The target was an HTH merR-type domain-containing protein from Acidithiobacillus caldus. Its binding site spanned several helices and the loops beside them, mixing exposed hydrophobic side chains with polar and charged groups.

Target sequence: MRDAGYRIGEVAKIAGVHVETVRFYERQGIIHQPVKPPTGIRRYSLESIDRIRFVKHAQALGFTLQEARDLLALRTRASGSCERVQVQATRKLQLVQEKLAALQRLEKTLTSFLEECGRPGRPTTEECPVLQALGGEEDDGAGPLHVRGRSL

The starting design was a minibinder of 71 residues: DEDDELFTYQEVMDFIDKNYGDEEIKEKAKKYFVSFATQNGMMSPLEPEKESFSKGFIKEFLKDFKKKFLQ

Backbone model:
């Protein structure tokens, strides 16, 4: 660890982001832009790298950039607000659970269609359950994934 | 200088459609943008429609996509 800090390119490399991401994070207040010395280059602290990594990790869990920024602010407060963190995490859990359920329905449907295609007396392409399901005219509700409609 | 205009996820997708003519290239660019933005901490994989992207970030994506897929 350097006592003198890190140049913006080093911050980007260590955090695994592009320099433009670091600059955007500065504009969003996720990290502080250090004072430029009269002779030299801006030097970022290890805390800047930690804040970038925190936001990246939160986004990998599905939080938006704004939510990740809010979580970062909550982390640094002395009194801590675990309830607000729990509310945000619960909402994300619900979104994840909904997506998992939809994917599980899709998996089940595709498995069933493939089992039909493997049976003796396999139907022709026009009668293939997979092709018929994909070519459906209506999405009547509990479809596994949202599919863009067709124009009439 | 600050070029701080922000573009939504859909506006980036629309830009890719306009910027490339070949359908295969368009699809690759859209998939790569999602990976590029997610790896850079710029987009939630669960709610991409709530994110915004600077012109500078989009330019970096285009440069990286060209280097990886078009050269």
């Amino acid at each position: 660890m350097r006592d003198a800090g890190y140049r913006i390119g080093e911050v980007a490399k260590i955090a695994g982001v592009h320099v433009e991401t670091v600059r955007f994070y500065e504009r969003q207040g996720i990290i502080h832009q250090p004072v430029k010395p009269p002779t030299g280059i801006r030097r970022y602290s290890l805390e800047s790298i930690d804040r970038i990594r925190f936001v990246k990790h939160a986004q990998a869990l599905g939080f938006t950039l704004q939510e990740a920024r809010d979580l970062l602010a909550l982390r640094t407060r002395a009194s801590g607000s675990c309830e607000r963190v729990q509310v945000q995490a619960t909402r994300k859990l619900q979104l994840v659970q909904e997506k998992l359920a939809a994917l599980q329905r899709l998996e089940k449907t595709l498995t069933s269609f493939l089992e039909e295609c493997g049976r003796p007396g396999r139907p022709t392409t026009e009668e293939c359950p997979v092709l018929q399901a994909l070519g459906g005219e209506e999405d009547d509700g509990a479809g596994p994934l949202h599919v863009r409609g067709r124009s009439l | 200088d600050e070029d701080d205009e922000l573009f939504t996820y859909q506006e980036v997708m629309d830009f890719i459609d306009k910027n490339y003519g070949d359908e295969e290239i368009k699809e690759k660019a859209k998939k790569y943008f999602v990976s590029f933005a997610t790896q850079n901490g710029m987009m939630s994989p669960l709610e991409p429609e709530k994110e915004s992207f600077s012109k500078g970030f989009i330019k970096e994506f285009l440069k990286d996509f060209k280097k990886k897929f078009l050269q």

All structures and outcomes described here were computed, and none was measured in an experiment.

In the starting model, the end of the binder's second helix lay against target H18 and T21. The following binder loop ran past target F24, Y25 and Q59, crossed the target loop at G62 and T64, and reached target K92, L95 and K99. Each trial altered the running best, initially this starting design.

Trial 1 made M42F+M43P in the binder loop. M42 had rested on target T21 and F24, with a backbone hydrogen bond to Q59, which binder M43 only grazed. The variant was predicted to lose affinity, and no reliable pose emerged. A bulkier ring or a proline-constrained backbone may have disturbed the loop, but their effects could not be separated.

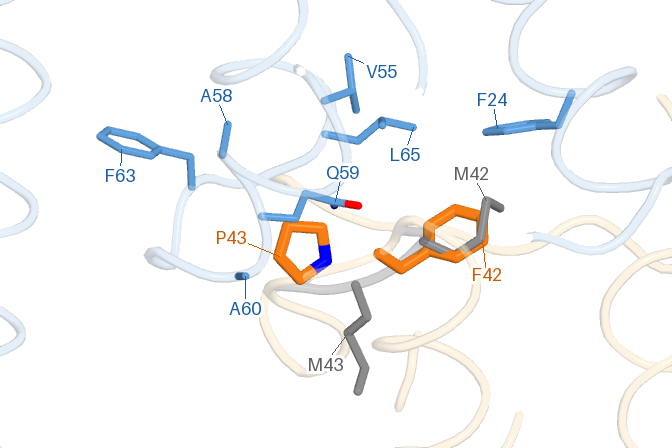
M42F+M43P overlaid on the earlier pose near target F24, Q59 and L65, with old side chains gray, new ones orange and target residues blue. These views use one predicted model apiece and draw its polar contacts as dashes; some don't hold up in repeat predictions, and the text doesn't count them.

Trial 2 evaluated N40H+L46K. Binder N40 had hydrogen-bonded to target T21 and the H18 backbone, while binder L46 lay against target G62 and K99. This binder was expected to bind more weakly than the running best. Its placement was uncertain, and with two contact points altered together, neither could be singled out.

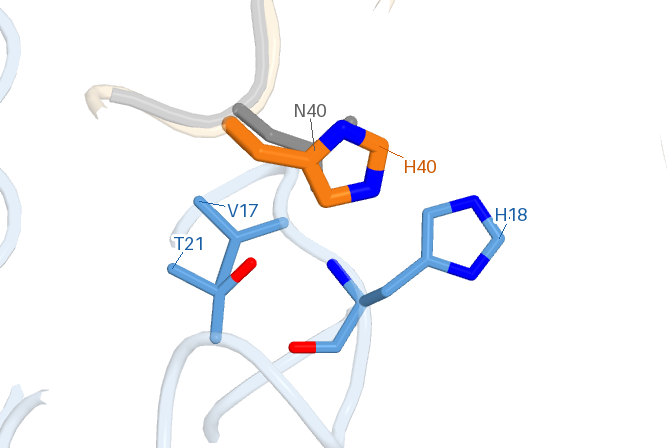
N40H overlaid on the earlier pose, beside target V17, H18 and T21.

In trial 3 the binder was changed by G41E, at a loop glycine whose backbone hydrogen-bonded to target Y25. What followed for predicted binding was impairment. No dependable contacts could be read, but glycine fits tight spaces and unusual turns, so glutamate may have crowded the target or strained the loop.

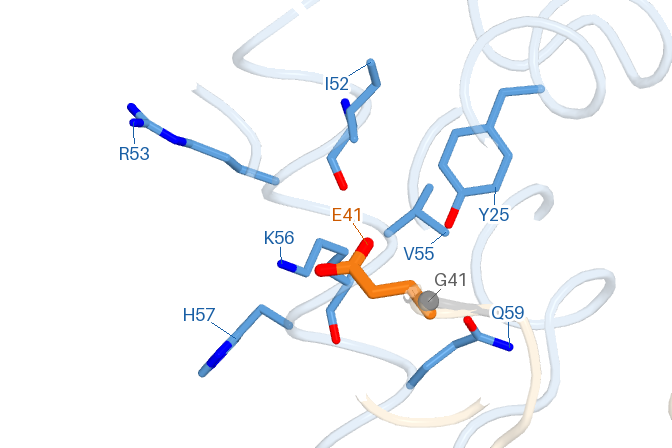
G41E overlaid on the earlier pose, among target Y25, K56 and Q59.

Trial 4 introduced E60M in the binder's third helix, where glutamate had only brushed target H18 and E20. What this did to modelled binding was strengthen it. Methionine settled against both residues, probably helping by putting a flexible nonpolar chain where one acid had faced another. Binder N40 also gained a backbone hydrogen bond to target T21, while binder Q39 lost one to target K56. E60M was carried forward.

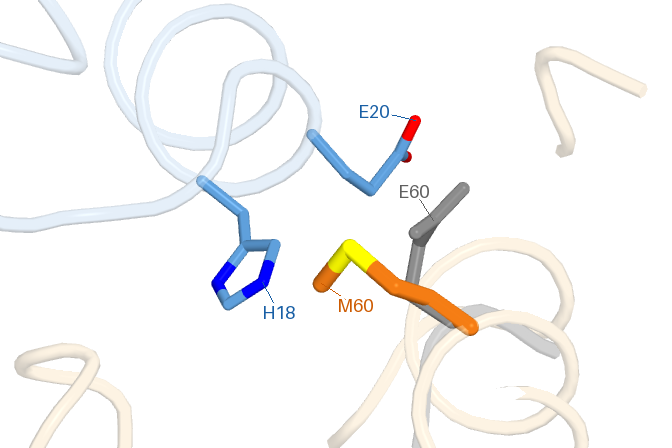
E60M beside target H18 and E20.

Trial 5 combined L46F+S54W. Binder L46 had contacted target G62, K92 and K99, with a backbone hydrogen bond to K99, and binder S54 had hydrogen-bonded to target E20. The variant lost predicted affinity. It could not be placed with confidence, so no contacts explained the loss.

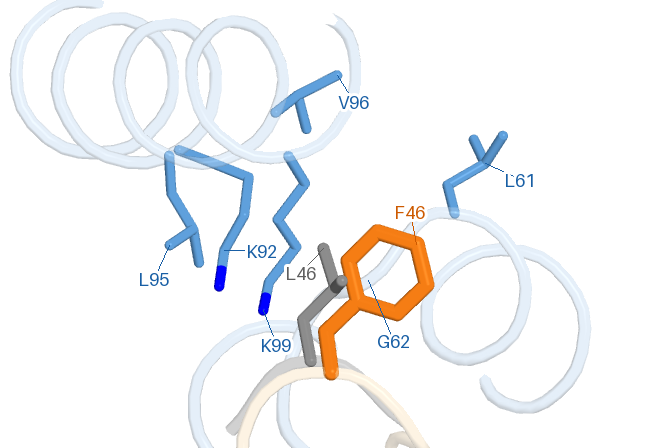
L46F near target G62, K92, L95 and K99.

Trial 6 evaluated L46F alone, replacing the same loop leucine against target G62, K92 and K99. This binder was predicted to bind about as strongly as the running best. The ring met target G62, V96 and K99 without the backbone hydrogen bond, and binder D4 gained a salt bridge to target R27. The preceding loss therefore probably involved S54W, alone or in combination. Leucine was retained.

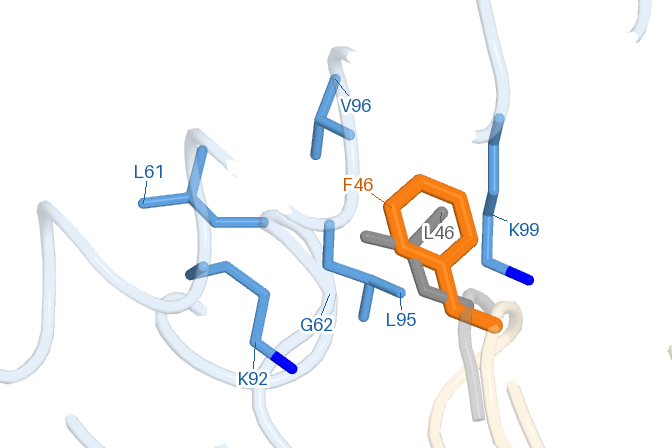
L46F with target G62, V96 and K99.

In trial 7 the binder was changed by D4N, near its amino terminus, where aspartate had no persistent target contact. The computed result was enhanced binding. Asparagine merely grazed target R27, and binder S54 lost its hydrogen bond to target E20, so the contacts did not account for the gain. D4N joined the running best.

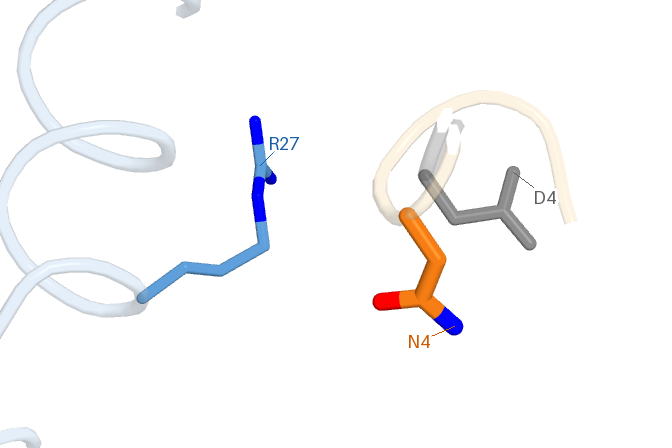
D4N beside target R27.

Trial 8 paired D3Y+L46H. Binder D3 had sat near the like-charged target E20, and binder L46 against target G62, K92, L95 and K99. What the pair did to predicted binding was weaken it greatly, leaving no trustworthy pose. Polar histidine may have suited the leucine and lysine carbon chains there poorly, although D3Y could also have contributed.

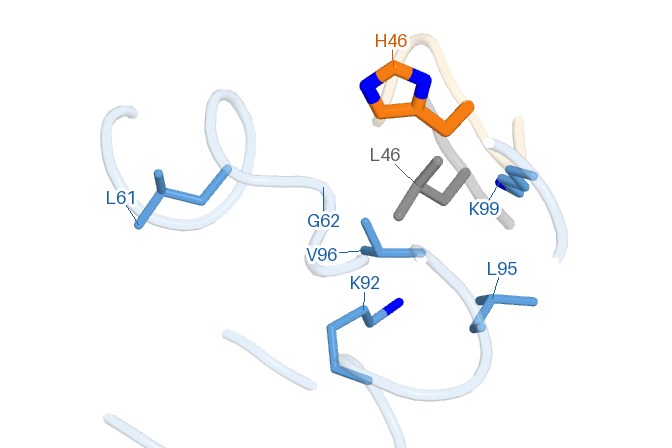
L46H among target G62, K92, L95 and K99.

Trial 9 made E47D+F57E. In the binder loop, E47 had formed salt bridges with target R91 and K92, touched L95 and lain near the like-charged E67. Binder F57, in the third helix, had skimmed target E20 and T21. The variant was predicted to lose much affinity. D47 kept only the bridge to target K92, while E57 pressed against target E20, T21 and F24 and hydrogen-bonded to T21. Binder M42 lost its hold on target T21, F24 and Q59. The new glutamate may have displaced that methionine, but the shorter acid at 47 could have shared the blame.

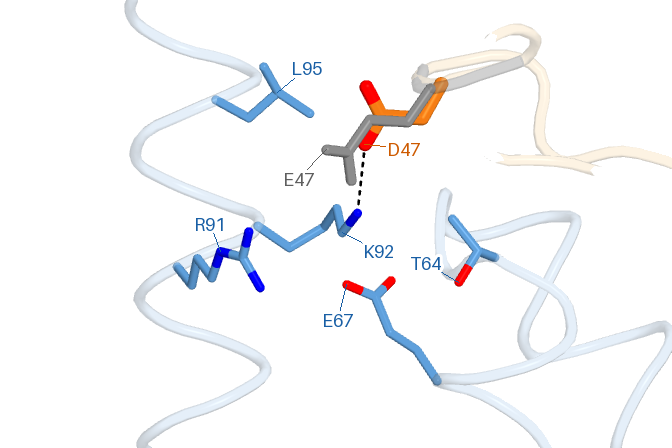
E47D near target E67, R91, K92 and L95.

Trial 10 evaluated K50L, at a binder loop lysine that rested on target T64 near the positive R91. This binder was expected to bind about as well as the running best. Leucine kept the T64 contact and removed the like-charge pairing, which suggested that the repulsion had cost little. Lysine stayed.

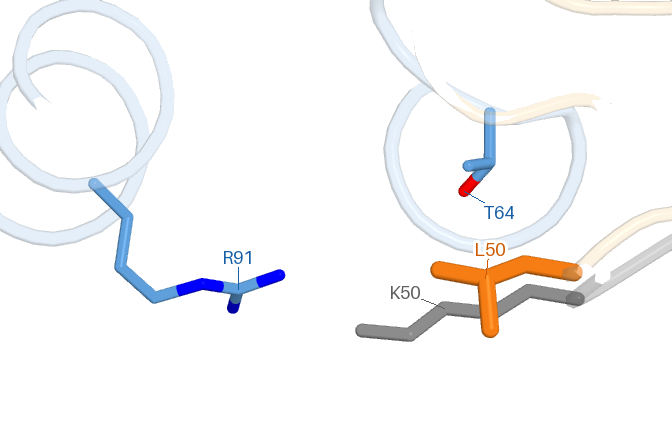
K50L with target T64 and R91.

In trial 11 the binder was changed by M60Y, replacing the methionine that lay against target H18 and E20. Predicted binding was impaired. Tyrosine touched and hydrogen-bonded to H18 but gave up E20. A flexible chain apparently covered the two target residues better than a rigid ring did.

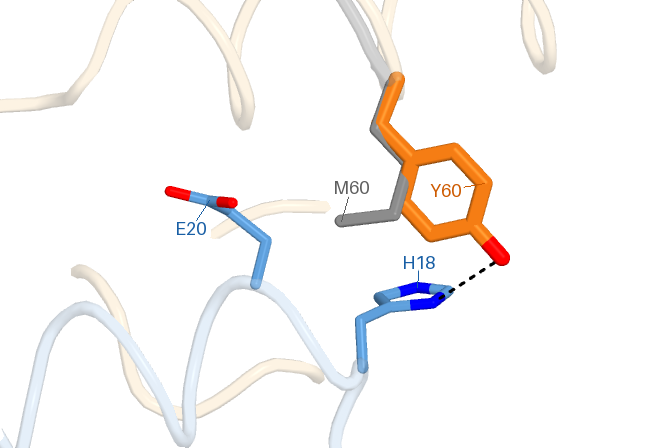
M60Y beside target H18 and E20.

Trial 12 introduced S44F+F57Y. Binder S44 had hydrogen-bonded to the target G62 backbone and touched T64, while binder F57 lay at the fringe of target E20 and T21. The effect on modelled binding was to weaken it severely, and the pose became uncertain. Phenylalanine is much larger than serine and lacks its hydroxyl, a plausible cause that this paired trial could not isolate.

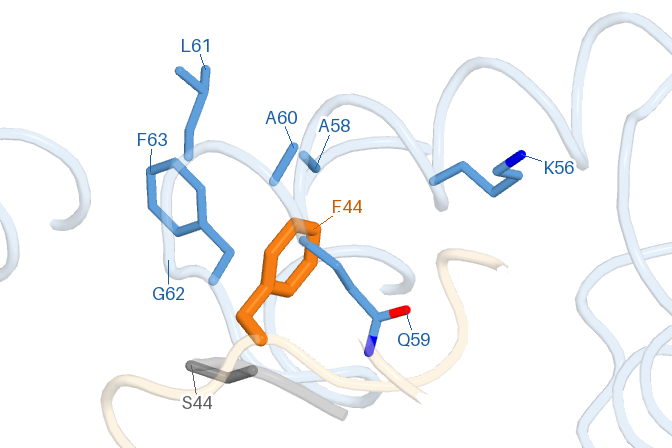
S44F overlaid on the earlier pose, near target Q59, L61, G62 and F63.

Trial 13 made M43Q, at a binder loop residue with only marginal contact to target Q59. The variant suffered a large loss of predicted affinity and had no reliable placement. So faint a contact did not explain this, although methionine's nonpolar chain may have supported the shape of the loop.

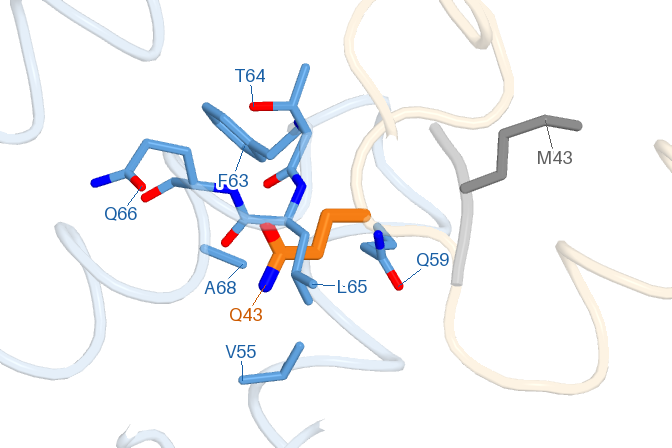
M43Q overlaid on the earlier pose, near target Q59, T64 and L65.

Trial 14 evaluated D3E, at the binder aspartate close to target E20. This binder was computed to bind about as strongly as the running best. Glutamate made no lasting target contact, suggesting that the nearby like charges had mattered little. The replacement was not kept.

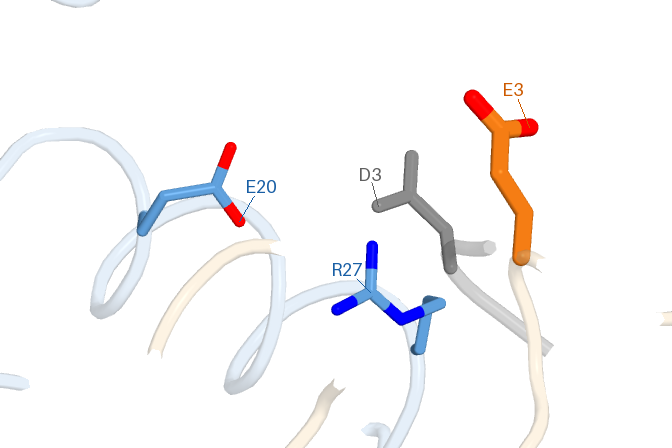
D3E with target E20 and R27.

In trial 15 the binder was changed by N40D in its second helix. Asparagine had touched target H18 and hydrogen-bonded to its backbone and to T21. What followed for predicted binding was enhancement. Aspartate bonded to the same partners, added a hydrogen bond to the H18 side chain and reached target V17. A short carboxylate probably suited this spot at the start of a target helix, where backbone NH groups tend to be exposed. N40D was carried forward.

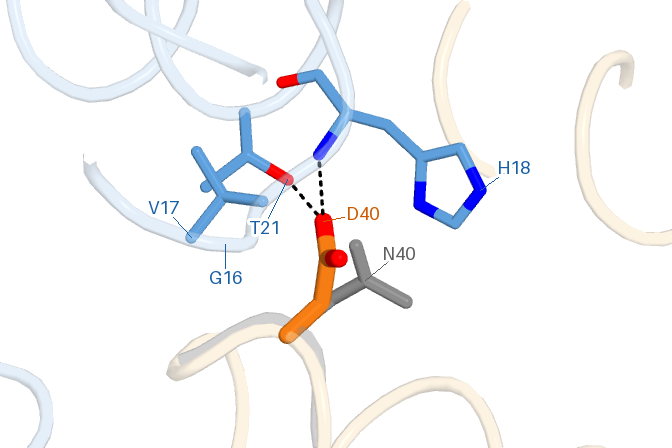
N40D among target G16, V17, H18 and T21.

Trial 16 combined F36V+P45Y. Binder F36, in the second helix, had leaned on target H18, and binder P45, in the loop, on target G62. What the pair did to expected binding was leave it much as it was. Valine scarcely reached H18, tyrosine kept the G62 contact, and binder D40 gained packing against target T21. Either both replacements were tolerated or their effects cancelled, and neither was kept.

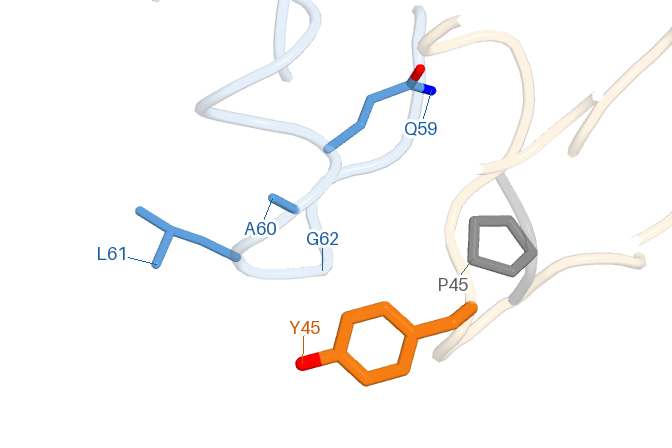
P45Y near target Q59, L61 and G62.

Trial 17 made S54T+F57Y. Binder S54 had lightly touched target F24 and R27, as binder F57 had target E20 and T21. The variant gained predicted affinity. Threonine rested against F24, perhaps through its added methyl group, tyrosine remained peripheral, and binder N4 closed onto target R27. Neither replacement could take sole credit, and both were kept. Tyrosine's acceptability here also made S44F the likelier cause in trial 12.

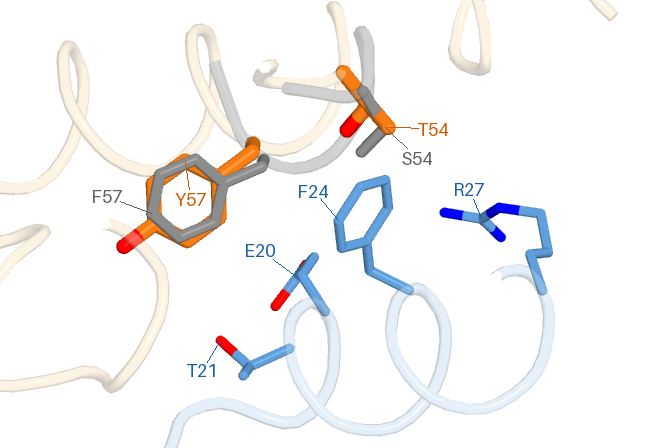
S54T+F57Y with target E20, T21, F24 and R27.

Trial 18 evaluated D40Q. Binder D40 had contacted target V17 and hydrogen-bonded to T21 and to both backbone and side chain of H18. This binder was predicted to bind far more weakly than the running best. Glutamine kept most of these contacts but lost the bond to the H18 side chain. Binder L6 also left target F24, although binder M43 gained a backbone hydrogen bond to target Q59. The missing charge and extra length probably both mattered.

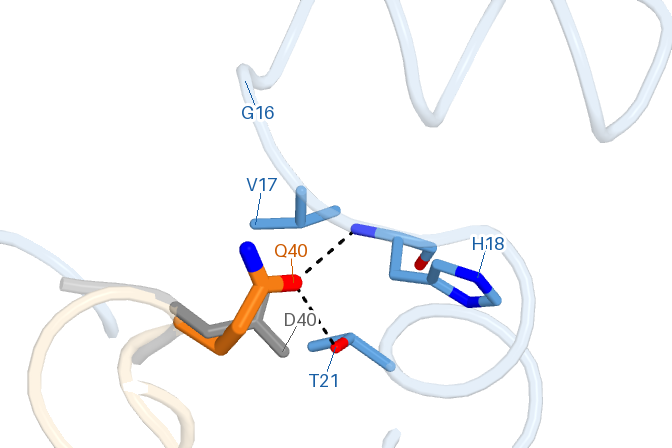
D40Q among target G16, V17, H18 and T21.

In trial 19 the binder was changed by Y57H, where tyrosine had just skirted target E20 and T21. The consequence for modelled binding was impairment, even though histidine lay against target E20 and F24 and hydrogen-bonded to T21. As with glutamate earlier, closer contact here accompanied a poorer result, suggesting that a larger, less polar ring fitted better.

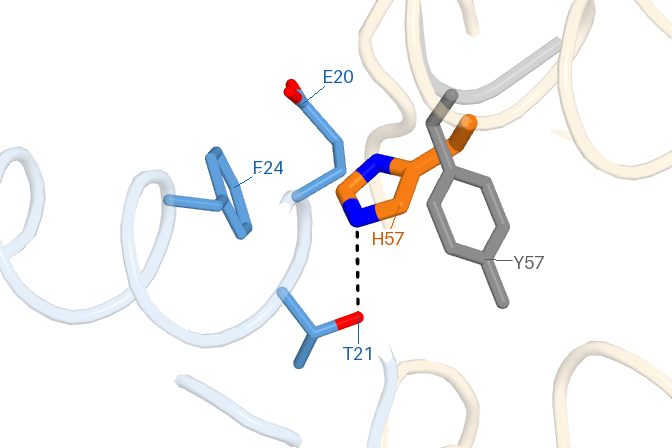
Y57H beside target E20, T21 and F24.

The best design overall came from trial 17 and carried D4N+N40D+S54T+F57Y+E60M. It was predicted to bind far better than the start, with a confidently modelled interface.

Final sequence: DEDNELFTYQEVMDFIDKNYGDEEIKEKAKKYFVSFATQDGMMSPLEPEKESFTKGYIKMFLKDFKKKFLQ

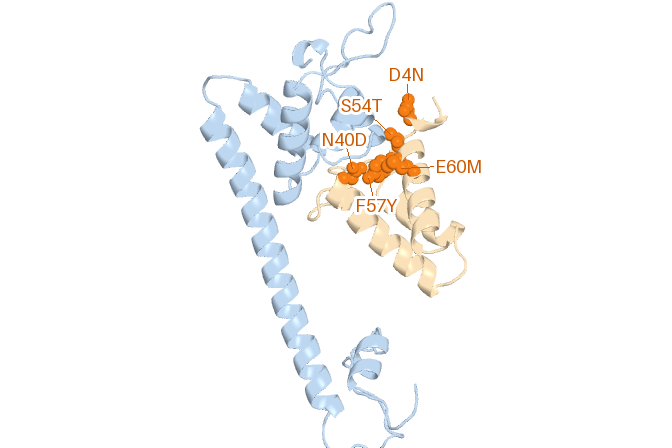
The final complex, with the target pale blue, the binder pale orange and side chains that differ from the start as orange spheres.

Against this target, the predictions favored a short acid at binder position 40, bonded to target H18 and T21, and a flexible nonpolar chain at binder position 60, across target H18 and E20. They also favored binder T54 and Y57 as a pair near target F24 and T21, and, for unclear reasons, binder N4 near target R27.

The binder loop carried much of the remaining interface and did best as it began. There, G41 met target Y25, M42 covered target T21 and F24 with M43 beside it, S44 bonded to target G62, a hydrophobic residue at 46 faced target K99, and E47 paired with target K92. The clearest things to avoid in the binder were glutamine at 40 or 43, glutamate at 41, histidine at 57 and tyrosine at 60. Paired trials also cast doubt on bulky rings at 44 and 54, polar residues at 46 and an acid at 57.